# Shaping a minibinder against a Cystobacterineae phospholipase

A phenylalanine, with two arginines close by, marks one end of a largely helical site on the target, a phospholipase from Cystobacterineae. The binder facing it is a helical miniprotein of 65 residues. The structures and all effects on binding described here come from a structure prediction model, not from experiments at the bench.

Target sequence: MIIKNAPIRRPQTTGTEPSARPATPPARNQVKDSFTGGTTAAQRAAPVSGAPAGDHGKLMSDYLTGAIPPPADFEKVMGYKPFAIQTPHGQRMQDPFGAASVPGKIGPDMEFDPAAKTHDYGYDLLRYYDRVGTPLKPEARKAADAQFRKDMFDYANDQKGAVNRFKFRAWAQIYATAVELNSRVQGYGPP

Starting binder sequence: SAEELMREALANLKRNLRGEIAEFEADLGGSDDEDPKALIRRVEAVIRFLKTVLDVRNRSKTALA

Below, residues numbered up to 65 are the binder's, and those above 100 are the target's. At the start, the binder's first helix runs along the site, from Leu5 against target Arg184 and Val185 to Phe24 against target Phe166. Its second and third helices reach Phe166, Ile106 and Trp171. Each round makes substitutions in the reference, the best design so far, and is judged against it.

## 1. L13D

What happens when L13D puts an acid midway along the first helix? Predicted binding is reduced. Leu13 rests against target Gln173, Ile174 and Thr177, whereas the aspartate variant cannot be placed with confidence. A short, charged side chain probably pays to shed its water here without replacing the leucine's nonpolar contact. The starting design remains the reference.

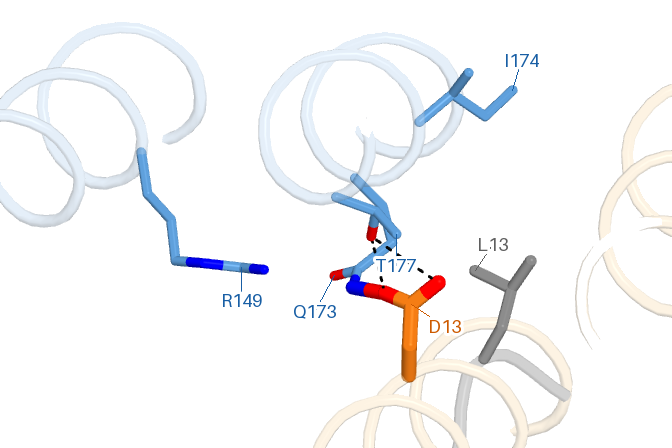
L13D, with the old side chain in gray, the new one in orange, and target residues including Gln173, Ile174 and Thr177 in blue. These views use one predicted model apiece and draw its polar contacts as dashes; the discussion ignores those that don't recur across predictions.

## 2. E23R+D27E

How does E23R+D27E fare, reversing one charge and extending another late in the first helix? Computed binding goes up sharply, and this becomes the reference.

Asp27 only grazed target Ala162, but the longer Glu27 forms a salt bridge with Arg165 as the binder shifts. Position 23 gives up its salt bridge to Arg169, and Arg23 lies against that residue despite their like charges. The new bridge may outweigh the repulsion, although neither substitution is tested alone.

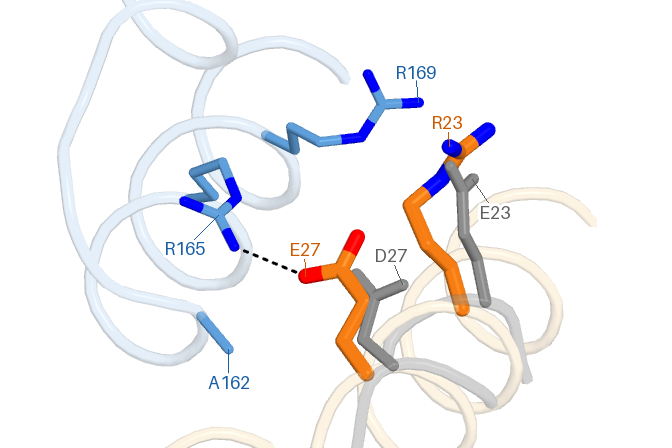
E23R+D27E beside target Ala162, Arg165 and Arg169.

## 3. E20Q+R57K

What does E20Q+R57K do, neutralizing an acid in the first helix and exchanging a base in the third? It gives a far poorer predicted binder and is dropped.

Glu20 touches target Phe166, forms a salt bridge with Arg169 and hydrogen-bonds to Gln173, while Arg57 merely brushes Ala178. The variant has no reliable placement. Position 20 has more to lose, but this pair cannot settle which change is responsible.

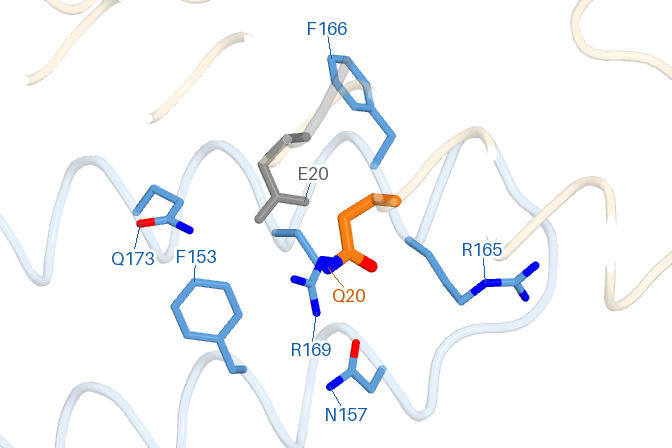
E20Q, laid onto the earlier design's pose, near target Phe166, Arg169 and Gln173.

## 4. M6E+N16Q+R57K

Where does M6E+N16Q+R57K leave the design? It is far inferior by the score, so the reference stands.

In the first helix, Glu6 still meets target Leu181, but brings a charge to a surface that methionine covered with a nonpolar chain. Gln16 touches Gln173 without the hydrogen bond that Asn16 made, and Glu20 stops packing against Gln173. Lys57 loses the faint contact with Ala178. Several small losses may be adding up.

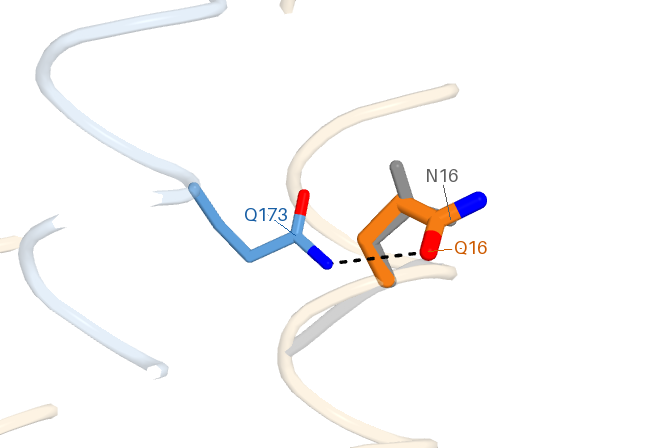
N16Q next to target Gln173.

## 5. M6E+N16Q

And M6E+N16Q, with Arg57 left in place? Computed binding goes down, though less steeply, and the pair is not kept.

Glu6 again sits on Leu181, and Gln173 again loses both the hydrogen bond from position 16 and the packing from Glu20. The binder shifts, bringing Leu39 onto Phe166 and Val46 onto Ile174, which apparently does not compensate. The comparison with round 4 suggests that R57K adds a cost in this particular combination.

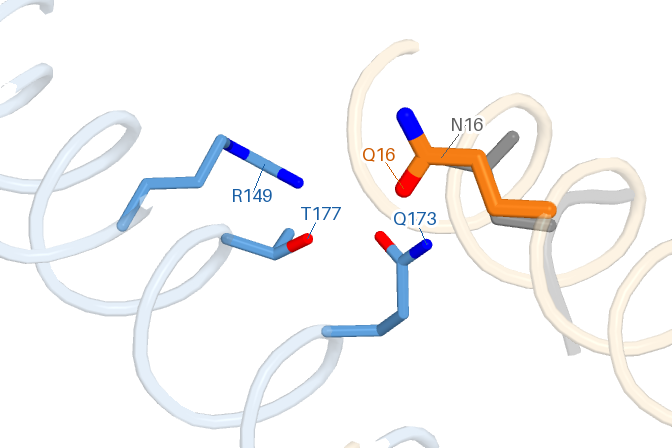
N16Q with target Arg149, Gln173 and Thr177.

## 6. N16Q+E20Q

What follows when N16Q+E20Q puts glutamines on neighboring turns of the first helix? Predicted binding is greatly reduced, and the reference holds. Asn16 and Glu20 both hydrogen-bond to target Gln173, and Glu20 also pairs with Arg169. Disturbing this polar network is a plausible cause, but the variant's position is too uncertain to show what the glutamines do.

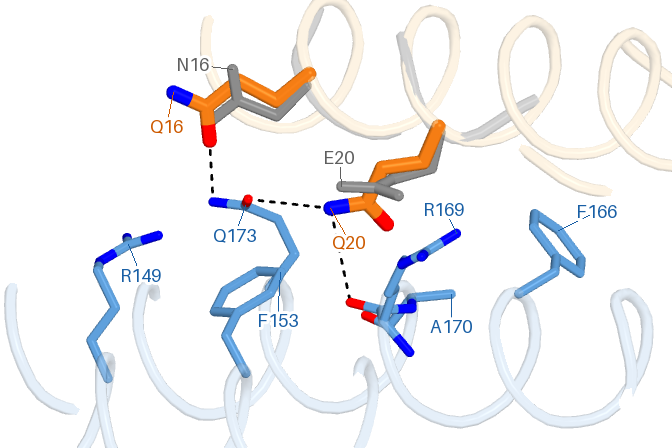
N16Q+E20Q among target residues including Phe166, Arg169 and Gln173.

## 7. P36D

How does the design respond to P36D, near the start of the second helix? The variant is a better predicted binder and takes over as the reference.

Pro36 had no lasting contact with the target, and Asp36 only skims Val163. The binder moves, however, so that Leu39 gains Phe166 while Leu50 leaves Ile174. Aspartate often suits the first turn of a helix, and the benefit may come through this repositioning more than through its own contact.

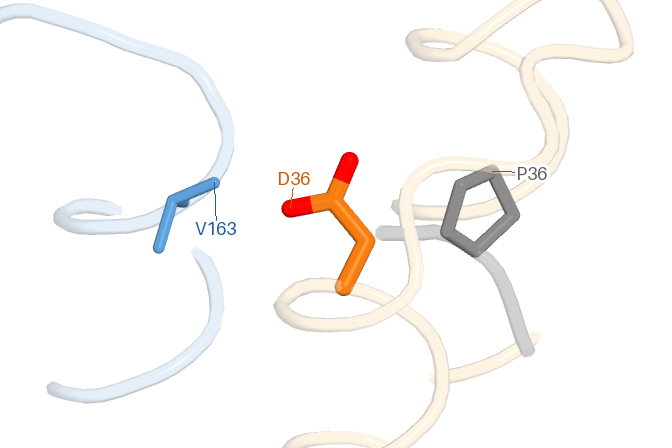
P36D near target Val163, with the old binder laid onto the new pose.

## 8. E20Q

What does E20Q do on its own? Computed binding goes down a long way, and Glu20 stays.

Glutamine is about the size of glutamate and can still hydrogen-bond, but it cannot form the salt bridge with target Arg169. No dependable pose emerges. With the rest of the binder as it now stands, the charge seems important for holding this side chain among Phe166, Arg169 and Gln173.

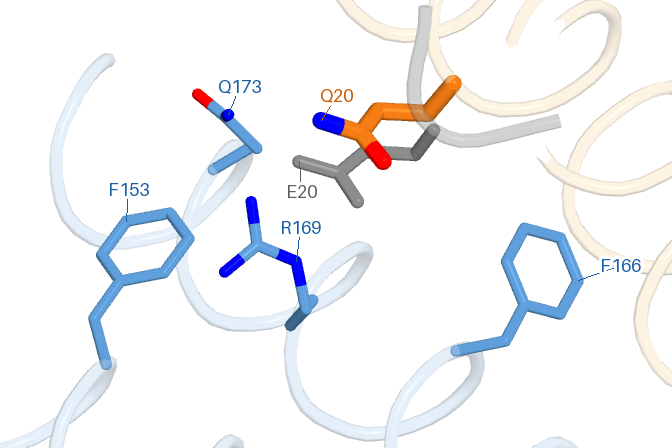
E20Q, overlaid on the earlier design's pose, with target Phe153, Phe166, Arg169 and Gln173.

## 9. F24Y+D35Q

What comes of F24Y+D35Q, which adds a hydroxyl in the first helix and removes a charge in the second? Predicted binding is essentially unchanged, and the reference is retained. Tyr24 covers target Ala162, Val163 and Phe166 just as Phe24 does, suggesting that the shared ring is what counts. Position 35 makes no stable contact as either residue.

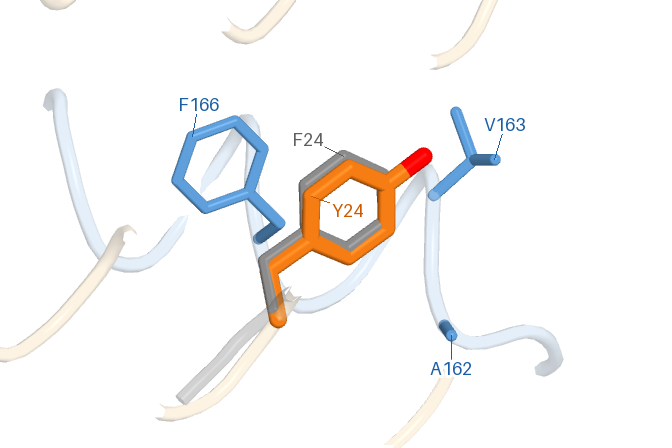
F24Y against target Ala162, Val163 and Phe166.

## 10. E20S+R23Y

How does E20S+R23Y turn out, with a small polar residue and an aromatic one in the first helix? By the score it is far inferior, and it is discarded.

Glu20 and Arg23 both lie against target Arg169. Serine has neither the reach nor the charge of glutamate, and tyrosine replaces a flexible chain with a stiff ring. Either could explain why the variant finds no convincing pose.

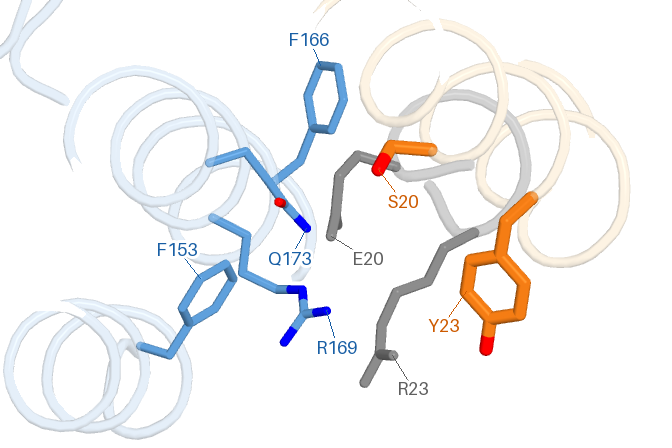
E20S+R23Y, laid onto the earlier design's pose, near target Phe166, Arg169 and Gln173.

## 11. L5K+R42Q

What if L5K+R42Q adds a positive charge to the first helix and takes one from the second? The result is a much poorer predicted binder, so neither is carried forward.

Leu5 touched target Arg184 and Val185, but Lys5 keeps only the positively charged Arg184. Nearby, Ala2 leaves Val185, and the bridge from Glu8 to Arg184 breaks. Gln42 also loses Arg42's light touch on Lys105 and Ile106. The losses hint at a loosened start to the first helix, though both substitutions may contribute.

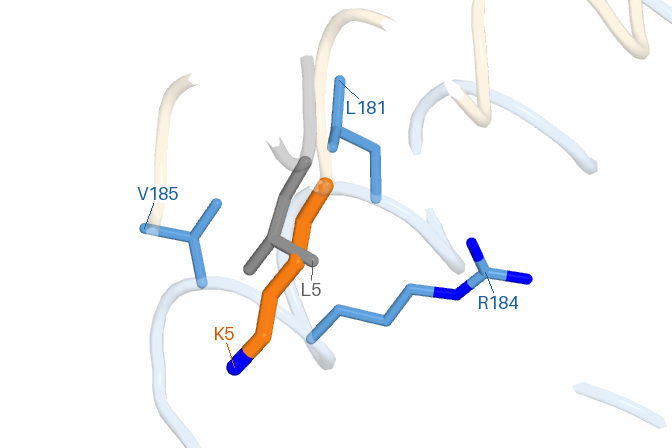
L5K beside target Leu181, Arg184 and Val185.

## 12. L13F+V43I

What is the effect of enlarging two nonpolar side chains with L13F+V43I? Predicted binding is strongly reduced, and the reference stays.

Leu13 fits against target Gln173, Ile174 and Thr177, and Val43, in the second helix, meets Phe166. The variant cannot be positioned reliably. Crowding at either spot is possible, and together with round 1 this suggests, without proving, that position 13 is sensitive to shape as well as polarity.

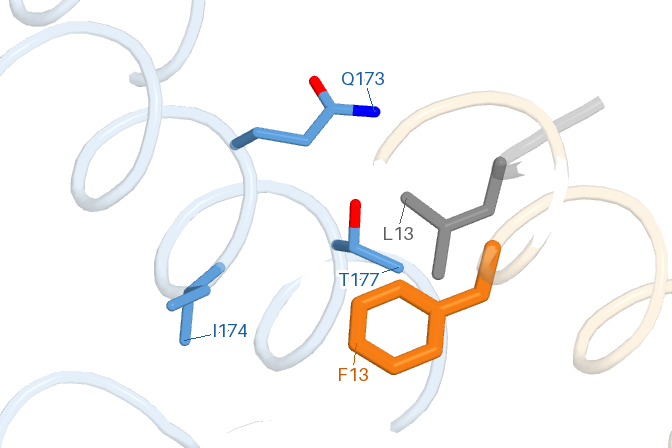
L13F with target Gln173, Ile174 and Thr177.

## 13. R23W

How does a large, neutral ring fare in R23W? Computed binding goes down steeply, so Arg23 is kept.

Tryptophan removes the like-charge pairing with target Arg169, but it hardly reaches that residue, and the distant Ala2 loses Val185. Arginine's long, flexible chain may provide a fit that the rigid ring cannot. Relieving an apparent repulsion can cost useful contact.

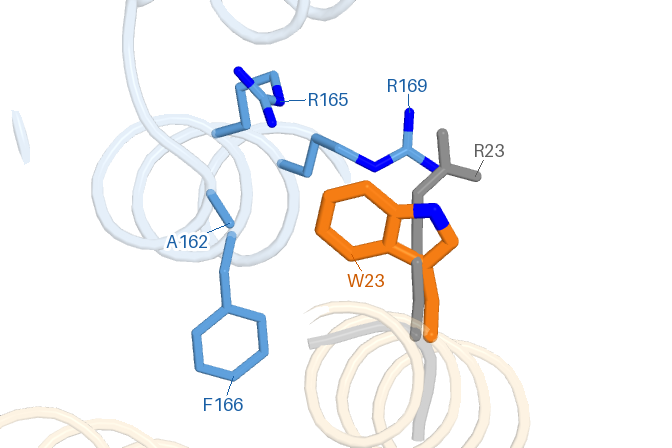
R23W near target Ala162, Arg165, Phe166 and Arg169.

## 14. F24I

What happens when F24I trades an aromatic ring for a branched chain? The variant is far inferior by the score and is set aside.

Phe24 spans target Ala162, Val163 and Phe166, and with isoleucine there is no trustworthy pose. Since tyrosine was tolerated in round 9, this patch probably calls for a broad, flat ring, with nonpolar character alone being insufficient.

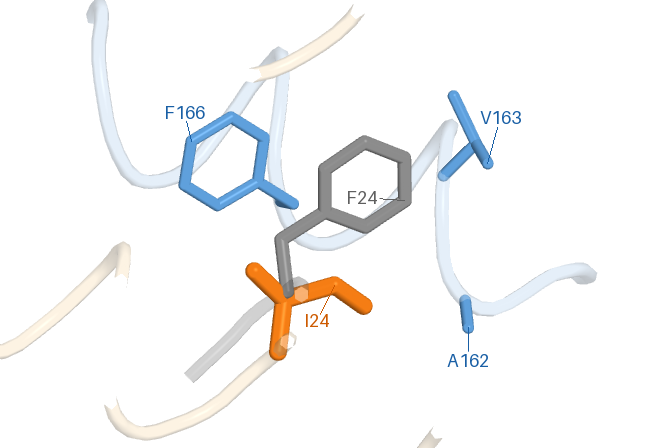
F24I beside target Ala162, Val163 and Phe166.

## 15. K51G+R57K

What does K51G+R57K bring, with one change in the loop before the third helix and one within that helix? Predicted binding is improved, and both enter the reference.

Neither position holds a steady contact with the target before or after, although Leu39 newly reaches Lys167. Glycine might let the loop turn more easily, but the contacts do not clearly explain the gain or assign it to either substitution.

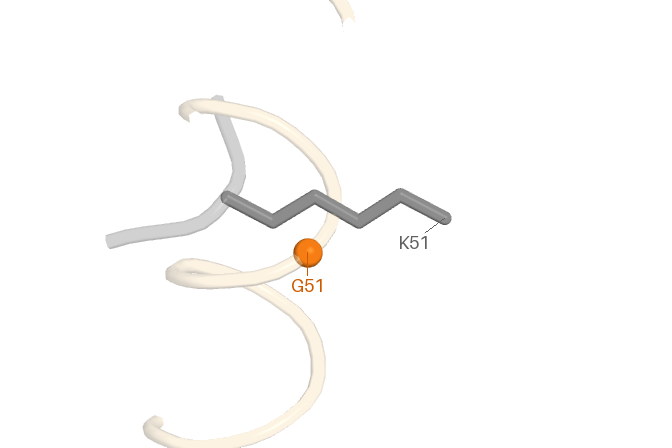
K51G, with no target residue close enough to be drawn.

## 16. N16Q+E20Q

How does N16Q+E20Q behave in the updated reference? As in round 6, it makes a far poorer predicted binder and is rejected. The reference still has both hydrogen bonds to target Gln173 and the bridge from Glu20 to Arg169, while the variant's placement is again uncertain. The intervening substitutions do not appear to make up for disturbing this network.

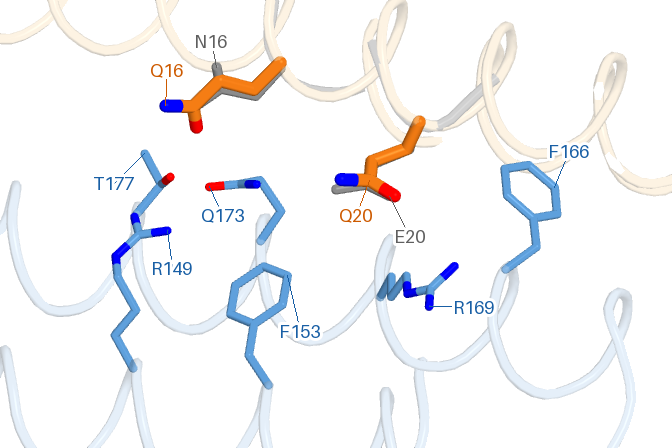
N16Q+E20Q with target residues including Phe166, Arg169, Gln173 and Thr177.

## 17. E20Q+L50S

What about E20Q+L50S, which also makes the loop more polar? Computed binding goes down heavily, leaving the reference as it was. Leu50 has no persistent target contact to lose, whereas position 20 gives up the charge that pairs with Arg169. The lack of a credible pose echoes round 8, so E20Q could be enough to account for it.

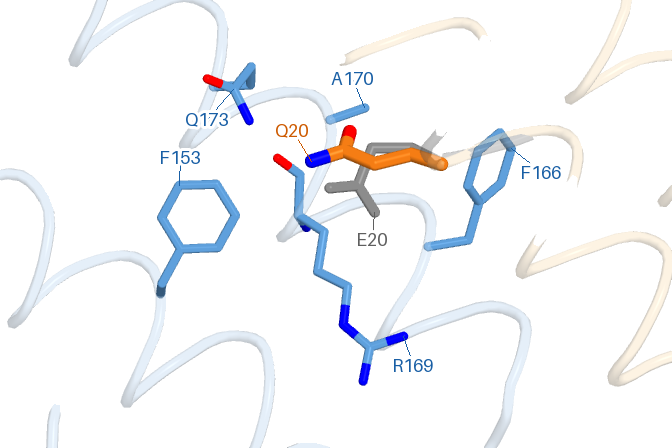
E20Q near target Phe166, Arg169, Ala170 and Gln173.

## 18. E20Q+L50S+S60A

And E20Q+L50S+S60A, which adds a small change in the third helix? It is far superior by the score and becomes the reference.

Ser60 had no stable contact, but Ala60 settles against target Trp171. The binder shifts, with Val53 meeting Ala178 and Val56 meeting Ile174. Gln20 still lies against Phe166 and Arg169, without the salt bridge or the hydrogen bond to Gln173. Glu27 leaves Ala162 and now bridges to Arg169 as well as Arg165.

Only S60A separates this variant from round 17, so it makes the difference in this background. Alanine is nonpolar and favors helices, which may help seat the third helix while Glu27 takes over the charge pairing. Whether E20Q and L50S help or are merely tolerated is unknown.

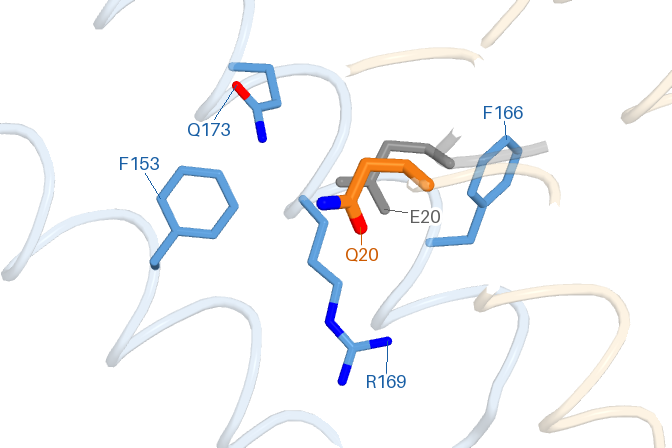
E20Q with target Phe153, Phe166, Arg169 and Gln173.

## The resulting design

The best design overall comes from round 18 and carries E20Q+E23R+D27E+P36D+L50S+K51G+R57K+S60A. It is a far better predicted binder than the start, and its interface is modelled with confidence.

Final sequence: SAEELMREALANLKRNLRGQIARFEAELGGSDDEDDKALIRRVEAVIRFSGTVLDVKNRAKTALA

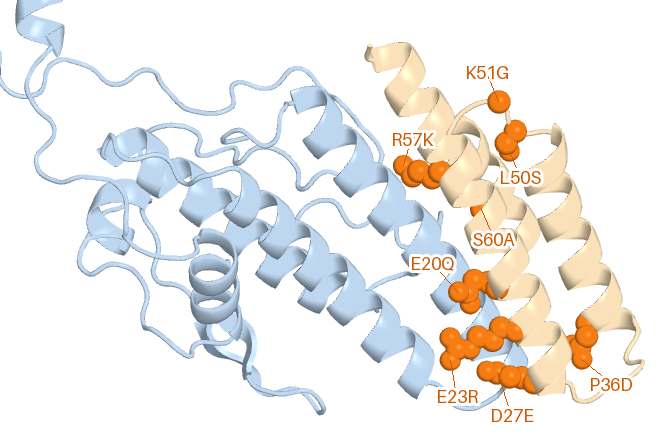
The whole final complex, with the target in pale blue, the binder in pale orange and the side chains that differ from the start as orange spheres.

## What this target wants from a binder

The predictions favor a long helix with a well-fitted nonpolar face: Leu5 against target Arg184 and Val185, Met6 and Ala9 against Leu181, and Leu13 against Ile174 and Thr177. Target Phe166 is surrounded by binder Ile21, Leu39, Val43 and an aromatic ring at position 24, where phenylalanine and tyrosine both appear to serve.

They also favor partners for the target's polar residues. Asn16 hydrogen-bonds to Gln173, Glu8 pairs with Arg184, and Glu27 reaches Arg165. Every reference supplies an acid for Arg169, whether Glu20 or, in the final pose, Glu27, and the flexible Arg23 is accepted alongside it. In the third helix, the favored arrangement has small nonpolar side chains, with Ala60 on Trp171, Val56 on Ile174 and Val53 on Ala178.

The clearest things to avoid are aspartate at 13, tryptophan at 23 and isoleucine at 24. Charges at 5 or 6, phenylalanine at 13 and glutamine at 16 are also suspect, though they are tried only in combinations. Removing the acid at 20 greatly reduces predicted binding in every variant except the one where Ala60 meets Trp171 and another acid reaches Arg169.